The target is a bacterial RNase H type-1 domain-containing protein.

Target sequence: MSKLILYTDGAARGNPGPAALGIVLTDAKGNEIEALGETIGRATNNEAEYHALLRGLERARHHHATELEIRTDSQLLAQQLKGAYRVRAENLKPLNIQAQRALAQFARVAIHHVPRAQNGRADALANQALDRAAVDPTGF

Starting minibinder sequence: QTILEEYFEVYLIKYEKSKSDPQNRKQFRQFFRQFLYVIKDYYREKFGGKGAEGDDDDEDEDEEDDEQ

Predicted structure:
């Protein structure tokens, strides 16, 4: 049984605006397995949060995780995945189902809302990706 | 493939997992609540959106009401 911890953060400069995701995967002891940040074009803040989760789930599968603990500083993401918040926004509905399908591939999943201070590395990765894209606008 | 069809596929997967594990059973119930909302939205859209909104979920605000 392989348990990983996934930190995700989505960032947008504008709502919508230029957006990026950041993820960090660790093992259960906290050793970093993968960290990445990348731009996703224009998106709202909540779309960026969903994209960060989806990429993180993909990477967790790549590393053969069977159990996953997800940490996000987005209350909306956590509560919509838990069914506590209804998904009313049409742009979020396809993202929500994509996330639910990906989550269903794991034997066990736990989703935790954490304070932003505990998600600093994922936040930094997203913002660094945006900073790089701002220097080279032809890339985005 | 429609959003409703995609939710139904996930429903089947989660239902099977719910049979053997209390954690998965909890997640199935959570998902099923969302699936019911998707079904409700589908039929409301199909019948002309008969204005049943005024729902309590203002936390679902990603696309803030700017289409005014």
């Amino acid at each position: 049984m392989s348990k990983l911890i996934l930190y995700t953060d989505g960032a947008a400069r504008g709502n919508p605006g230029p957006a990026a995701l950041g993820i960090v995967l660790t093992d259960a002891k906290g050793n970093e397995i993968e960290a990445l940040g990348e731009t996703i074009g224009r998106a709202t803040n909540n779309e960026a949060e969903y994209h960060a989760l989806l990429r993180g789930l993909e990477r967790a599968r790549h590393h053969h995780a069977t159990e996953l603990e997800i940490r996000t500083d987005s209350q909306l993401l956590a509560q919509q995945l838990k069914g506590a918040y209804r998904v009313r926004a049409e742009n979020l509905k396809p993202l929500n189902i994509q996330a639910q399908r990906a989550l269903a591939q794991f034997a066990r999943v736990a989703i935790h809302h954490v304070p932003r201070a505990q998600n600093g590395r994922a936040d930094a990765l997203a913002n660094q990706a945006l900073d790089r894209a701002a220097v080279d606008p032809t890339g985005f | 493939q429609t959003i409703l069809e995609e939710y139904f596929e996930v429903y089947l997967i989660k239902y099977e997992k719910s049979k053997s594990d209390p954690q998965n059973r909890k997640q199935f119930r959570q998902f099923f609540r969302q699936f019911l909302y998707v079904i409700k939205d589908y039929y409301r859209e199909k019948f002309g959106g008969k204005g049943a909104e005024g729902d309590d979920d203002d936390e679902d605000e990603d696309e803030e009401d700017d289409e005014q």

All structures and effects on binding described here are computed predictions, plausible but unmeasured.

The first mutant, p.Glu59Phe, replaces a binder loop glutamate that has no stable contact with the target. The mutation makes predicted binding no different, and the starting design remains the incumbent. Phenylalanine finds no partner either. Binder Gln23 loses its packing against target Arg108, and binder Gln34 its hydrogen bond to the target Tyr85 backbone, at no evident cost.

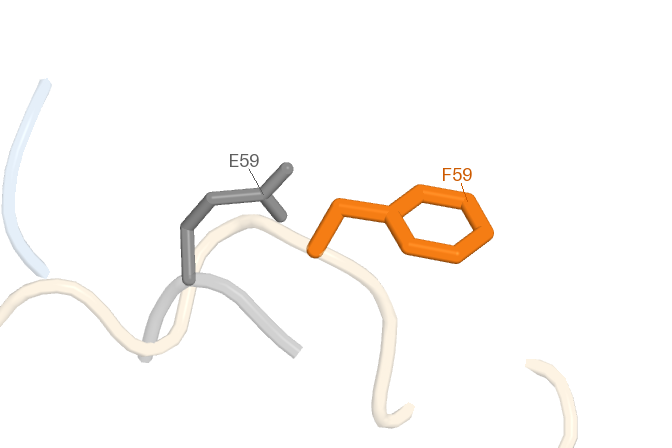
Close-up of p.Glu59Phe, with the old binder overlaid on the new pose, the old side chain gray, the new one orange and no target residue (blue elsewhere) near enough to draw. Throughout, dashed lines are the polar contacts of just the one model drawn; only those that persist from model to model count as bonds in the text.

In p.Lys14Phe/p.Gln34Ile, the original helix 1 lysine rests against target Ala104, while the helix 2 glutamine hydrogen-bonds to the backbone of target Tyr85 and Val87 and packs against the latter. With both mutations, the modelled hold on the target tightens greatly, and this mutant becomes the incumbent. The pose shifts: binder Phe14 lies against target Ala104, binder Ile34 meets target Gly83, and binder Glu6 leaves target Ile97. Added nonpolar packing may explain the gain, but this comparison cannot assign it to either mutation.

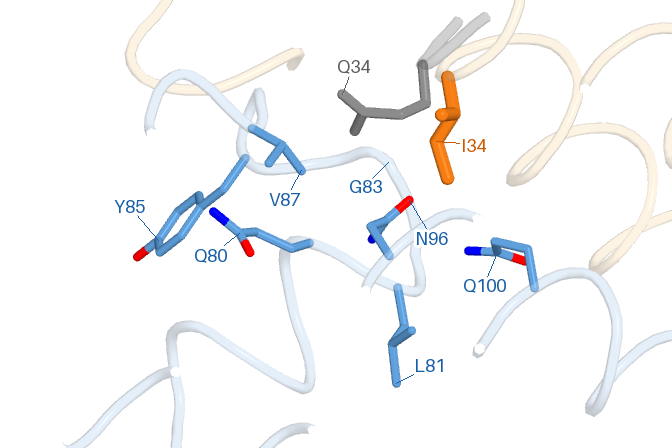
The p.Gln34Ile site, with target residues including Gly83, Tyr85 and Val87.

Mutant p.Ala52Asp alters a loop alanine with no lasting target contact. The binder is predicted to perform like the incumbent, which is retained. Although the pose moves, the added carboxylate pairs with nothing on the target.

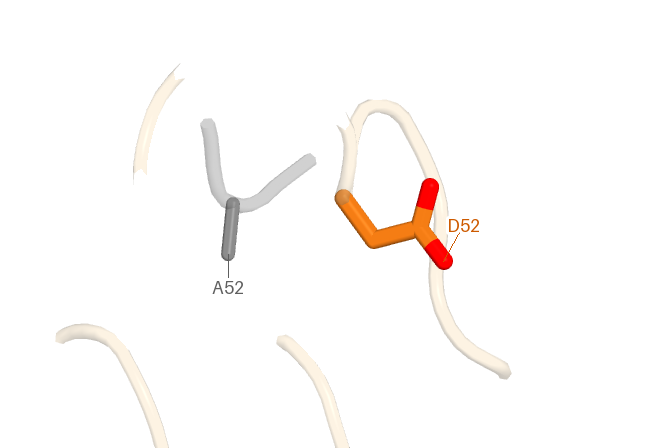
Overlay for p.Ala52Asp, with no target residue in range.

At the same unengaged alanine, p.Ala52Leu introduces a larger hydrophobic side chain. It is predicted to leave binding unchanged, probably because leucine also has no target surface to cover.

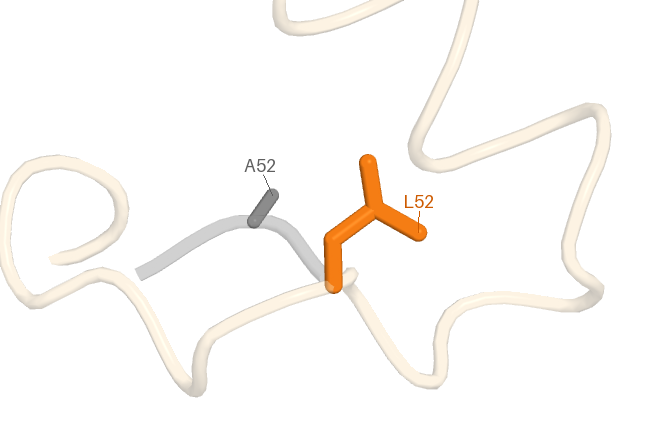
Overlay for p.Ala52Leu, with no target residue nearby.

Mutant p.Gln30Glu changes a helix 2 glutamine that lies against target Lys82. It makes computed binding no different and is not retained. Glutamate keeps that packing without forming a salt bridge. In the shifted pose, binder Arg33 gains a hydrogen bond to the target Gly83 backbone while binder Gln23 loses its packing against target Arg108, changes that may offset each other.

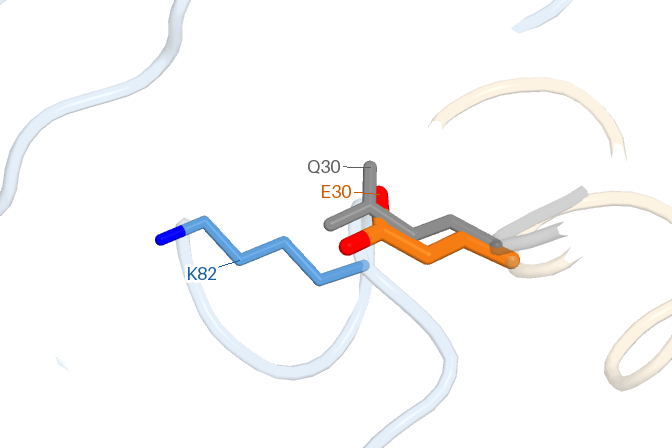
The p.Gln30Glu site beside target Lys82.

Mutant p.Gly54Asp replaces a loop glycine that only grazes target Arg88. The binder's predicted hold is unchanged. Aspartate makes no persistent contact, so the opposite charges apparently do not pair.

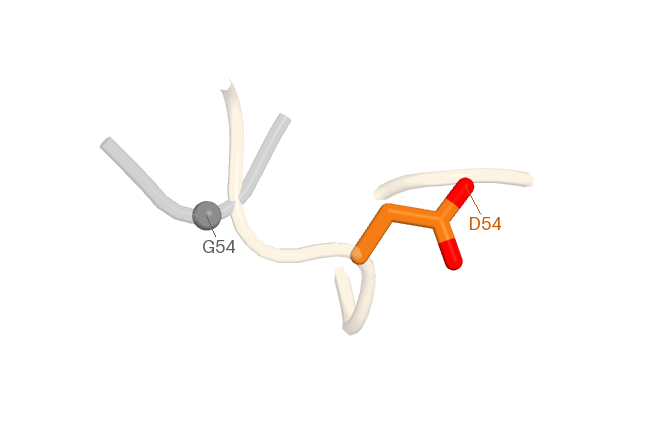
Overlay for p.Gly54Asp, with no target residue close enough to show.

In p.Gln30His/p.Phe31His, the original helix 2 residues pack against target Lys82 and Gln100, respectively. This binder is predicted to underperform the incumbent. Both histidines keep those partners, and binder His31 adds a hydrogen bond to target Gln100. Binder Glu6 and Gln27 also gain packing against target Ile97 and Val109, respectively. The added contacts do not explain the decline; losing the hydrophobic phenyl ring may matter, but the two mutations are not separated.

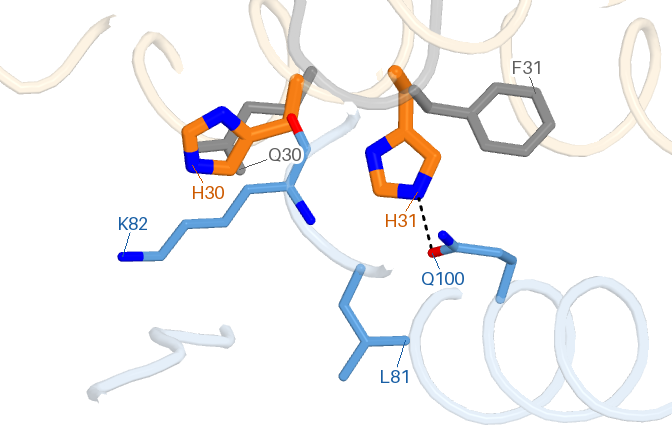
The p.Gln30His/p.Phe31His sites with target Leu81, Lys82 and Gln100.

Mutant p.Gly49Ala adds a methyl group to a loop residue lacking a regular target partner. It is predicted to leave binding as it was, consistent with alanine also staying out of the interface.

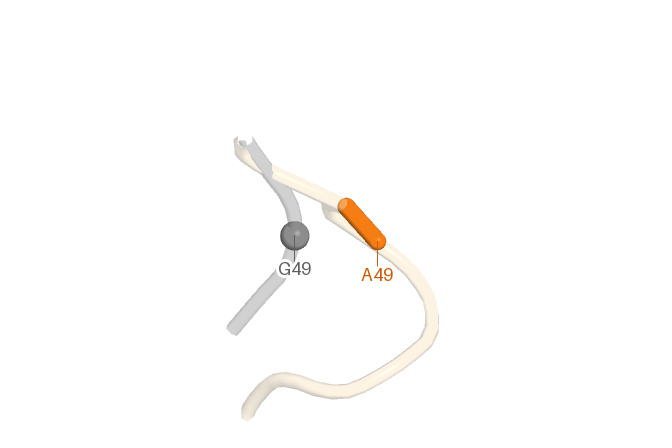
The p.Gly49Ala site, with no target residue in range.

Mutant p.Asp57Asn neutralizes a loop aspartate that does not engage the target. This makes modelled binding no different. The amide is equally unengaged, suggesting that charge here matters little.

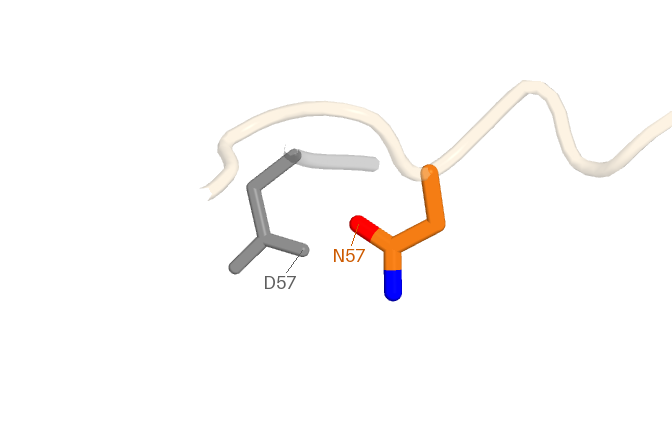
Overlay for p.Asp57Asn, with no target residue nearby.

Mutant p.Phe31Glu removes the helix 2 ring that lies against target Gln100. With this mutation, the predicted hold loosens. Glutamate only brushes target Leu81 and Gln100, and the pose shifts. Binder Glu6 and Tyr7 gain contacts with target Ile97, as does binder Gln27 with target Val109, without making up the loss. Together with the histidine mutant, this suggests that binder position 31 needs nonpolar bulk more than polar groups.

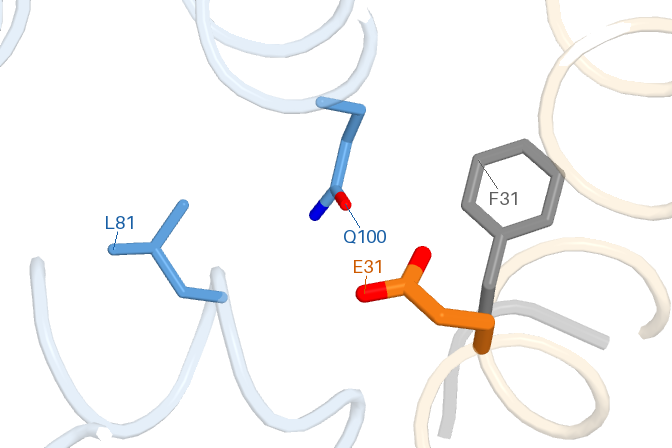
The p.Phe31Glu site with target Leu81 and Gln100.

Mutant p.Ala52Ile returns to the loop alanine with no target partner. The binder is expected to match the incumbent. Like aspartate and leucine, isoleucine forms no stable contact, so this position appears indifferent to both charge and bulk.

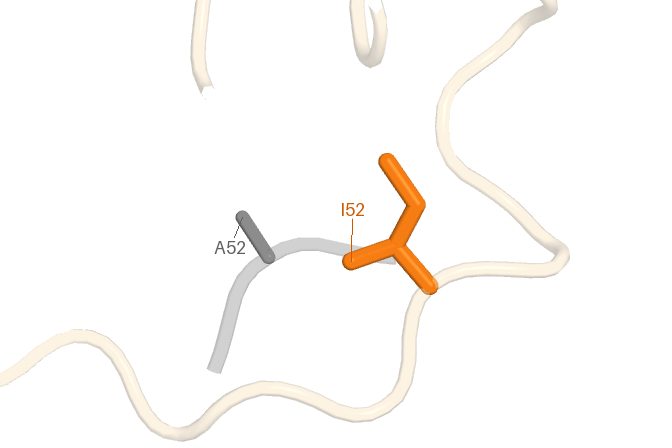
Overlay for p.Ala52Ile, with no target residue close enough to show.

Mutant p.Gln30Arg replaces the helix 2 glutamine that rests on target Lys82. It is predicted to weaken binding severely. Arginine preserves the packing and hydrogen-bonds to the target Leu81 backbone. As the pose shifts, binder Ile3 reaches target Ile97, but binder Asn24 loses its hydrogen bond to the target Ala107 backbone. A long, positive side chain beside the target lysine may be repelled or displace the helix, which would fit the tolerance of glutamate here.

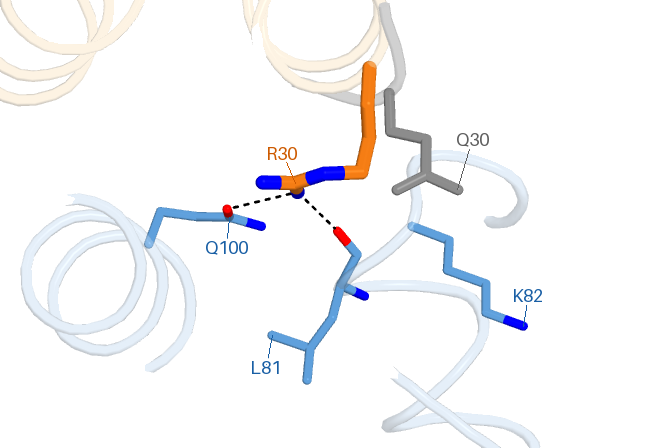
The p.Gln30Arg site with target Leu81, Lys82 and Gln100.

In p.Phe14Ser/p.Gln23Asp, the outgoing helix 1 phenylalanine covers target Ala104, and the helix 2 glutamine both packs against and hydrogen-bonds to target Arg108. The pair makes predicted binding weaker. In a shifted pose, binder Ser14 has no stable contact, binder Asp23 forms a salt bridge with target Arg108, and binder Glu6 touches target Ile97. The new charge pair may not repay the lost aromatic packing, though either mutation could be responsible.

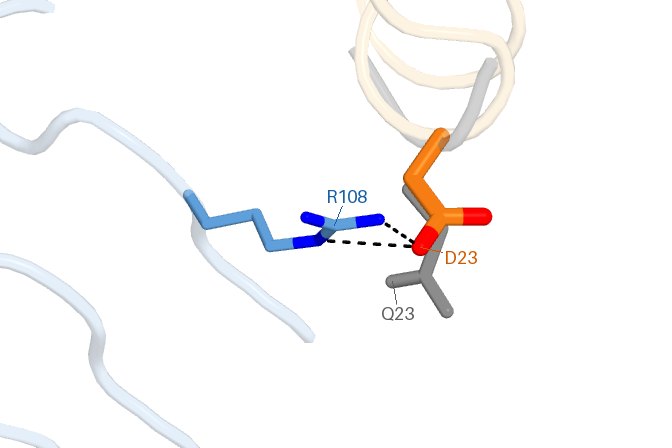
The p.Gln23Asp site beside target Arg108.

Mutant p.Asp55Trp replaces a loop aspartate that forms a salt bridge with target Arg88. The computed hold is unchanged, and the incumbent stays. Tryptophan loses the bridge and gains no lasting contact, suggesting that this presumably exposed ion pair contributes little.

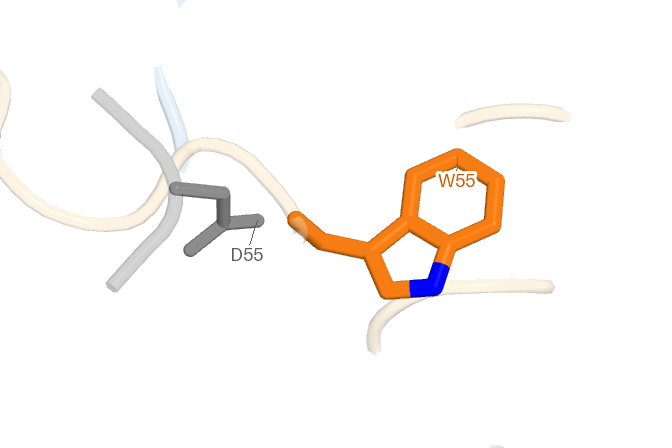
Overlay for p.Asp55Trp, with no target residue in range.

Mutant p.Ile3Leu alters a helix 1 residue that has no stable target contact in the incumbent. The binder is predicted to outperform the incumbent and replaces it. Leucine packs against target Lys93 and Ile97, and binder Glu6 regains contact with the latter. Moving the branch point one carbon outward probably lets the side chain fit better against the target helix.

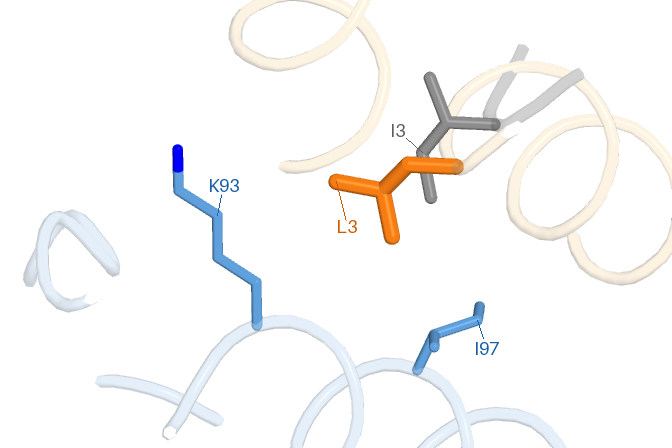
The p.Ile3Leu site with target Lys93 and Ile97.

Mutant p.Ile34Gln restores the starting residue in helix 2, where isoleucine touches target Gly83. It is predicted to strengthen binding and is carried forward. The pose shifts, and glutamine hydrogen-bonds to the backbone of target Gln80, Tyr85 and Val87, likely satisfying polar groups that isoleucine cannot. By inference, the earlier gain from p.Lys14Phe/p.Gln34Ile comes from the phenylalanine.

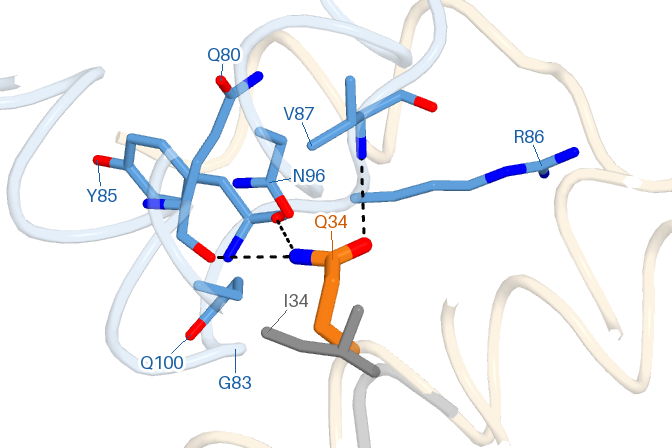
The p.Ile34Gln site, with target residues including Gln80, Gly83, Tyr85 and Val87.

The best design overall thus differs from the start by p.Ile3Leu/p.Lys14Phe. It has a confidently modelled interface and is predicted to bind far better than the starting binder.

Final sequence: QTLLEEYFEVYLIFYEKSKSDPQNRKQFRQFFRQFLYVIKDYYREKFGGKGAEGDDDDEDEDEEDDEQ

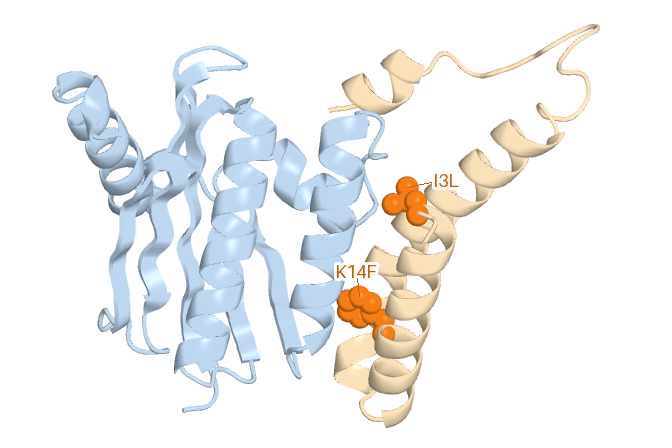
The final complex, with the target pale blue, the binder pale orange and the side chains of p.Ile3Leu/p.Lys14Phe as orange spheres.

The predictions favor a binder that lays hydrophobic side chains along the target helix from Lys93 to Ala104. Binder Leu3 covers target Lys93 and Ile97, binder Val10 meets target Ile97, Gln100 and Arg101, binder Phe14 covers target Leu103 and Ala104, and binder Phe31 rests on target Gln100. Binder position 34 instead favors a glutamine amide that can bond to the target backbone around Tyr85.

Polar contacts surround these positions in the model, although their contributions are not tested individually. Binder Glu6 and Glu9 pair with target Arg101, binder Asp21 and Gln23 engage target Arg108, and binder Asp41 pairs with target Arg86. Binder Lys17 and Asn24 bond to the target backbone between Ala104 and Ala107.

On the binder, the predictions disfavor arginine at position 30, glutamate and perhaps other polar residues at 31, isoleucine in place of glutamine at 34, and probably loss of the ring at 14. The loop substitutions tried between binder positions 49 and 59 offer no predicted gain.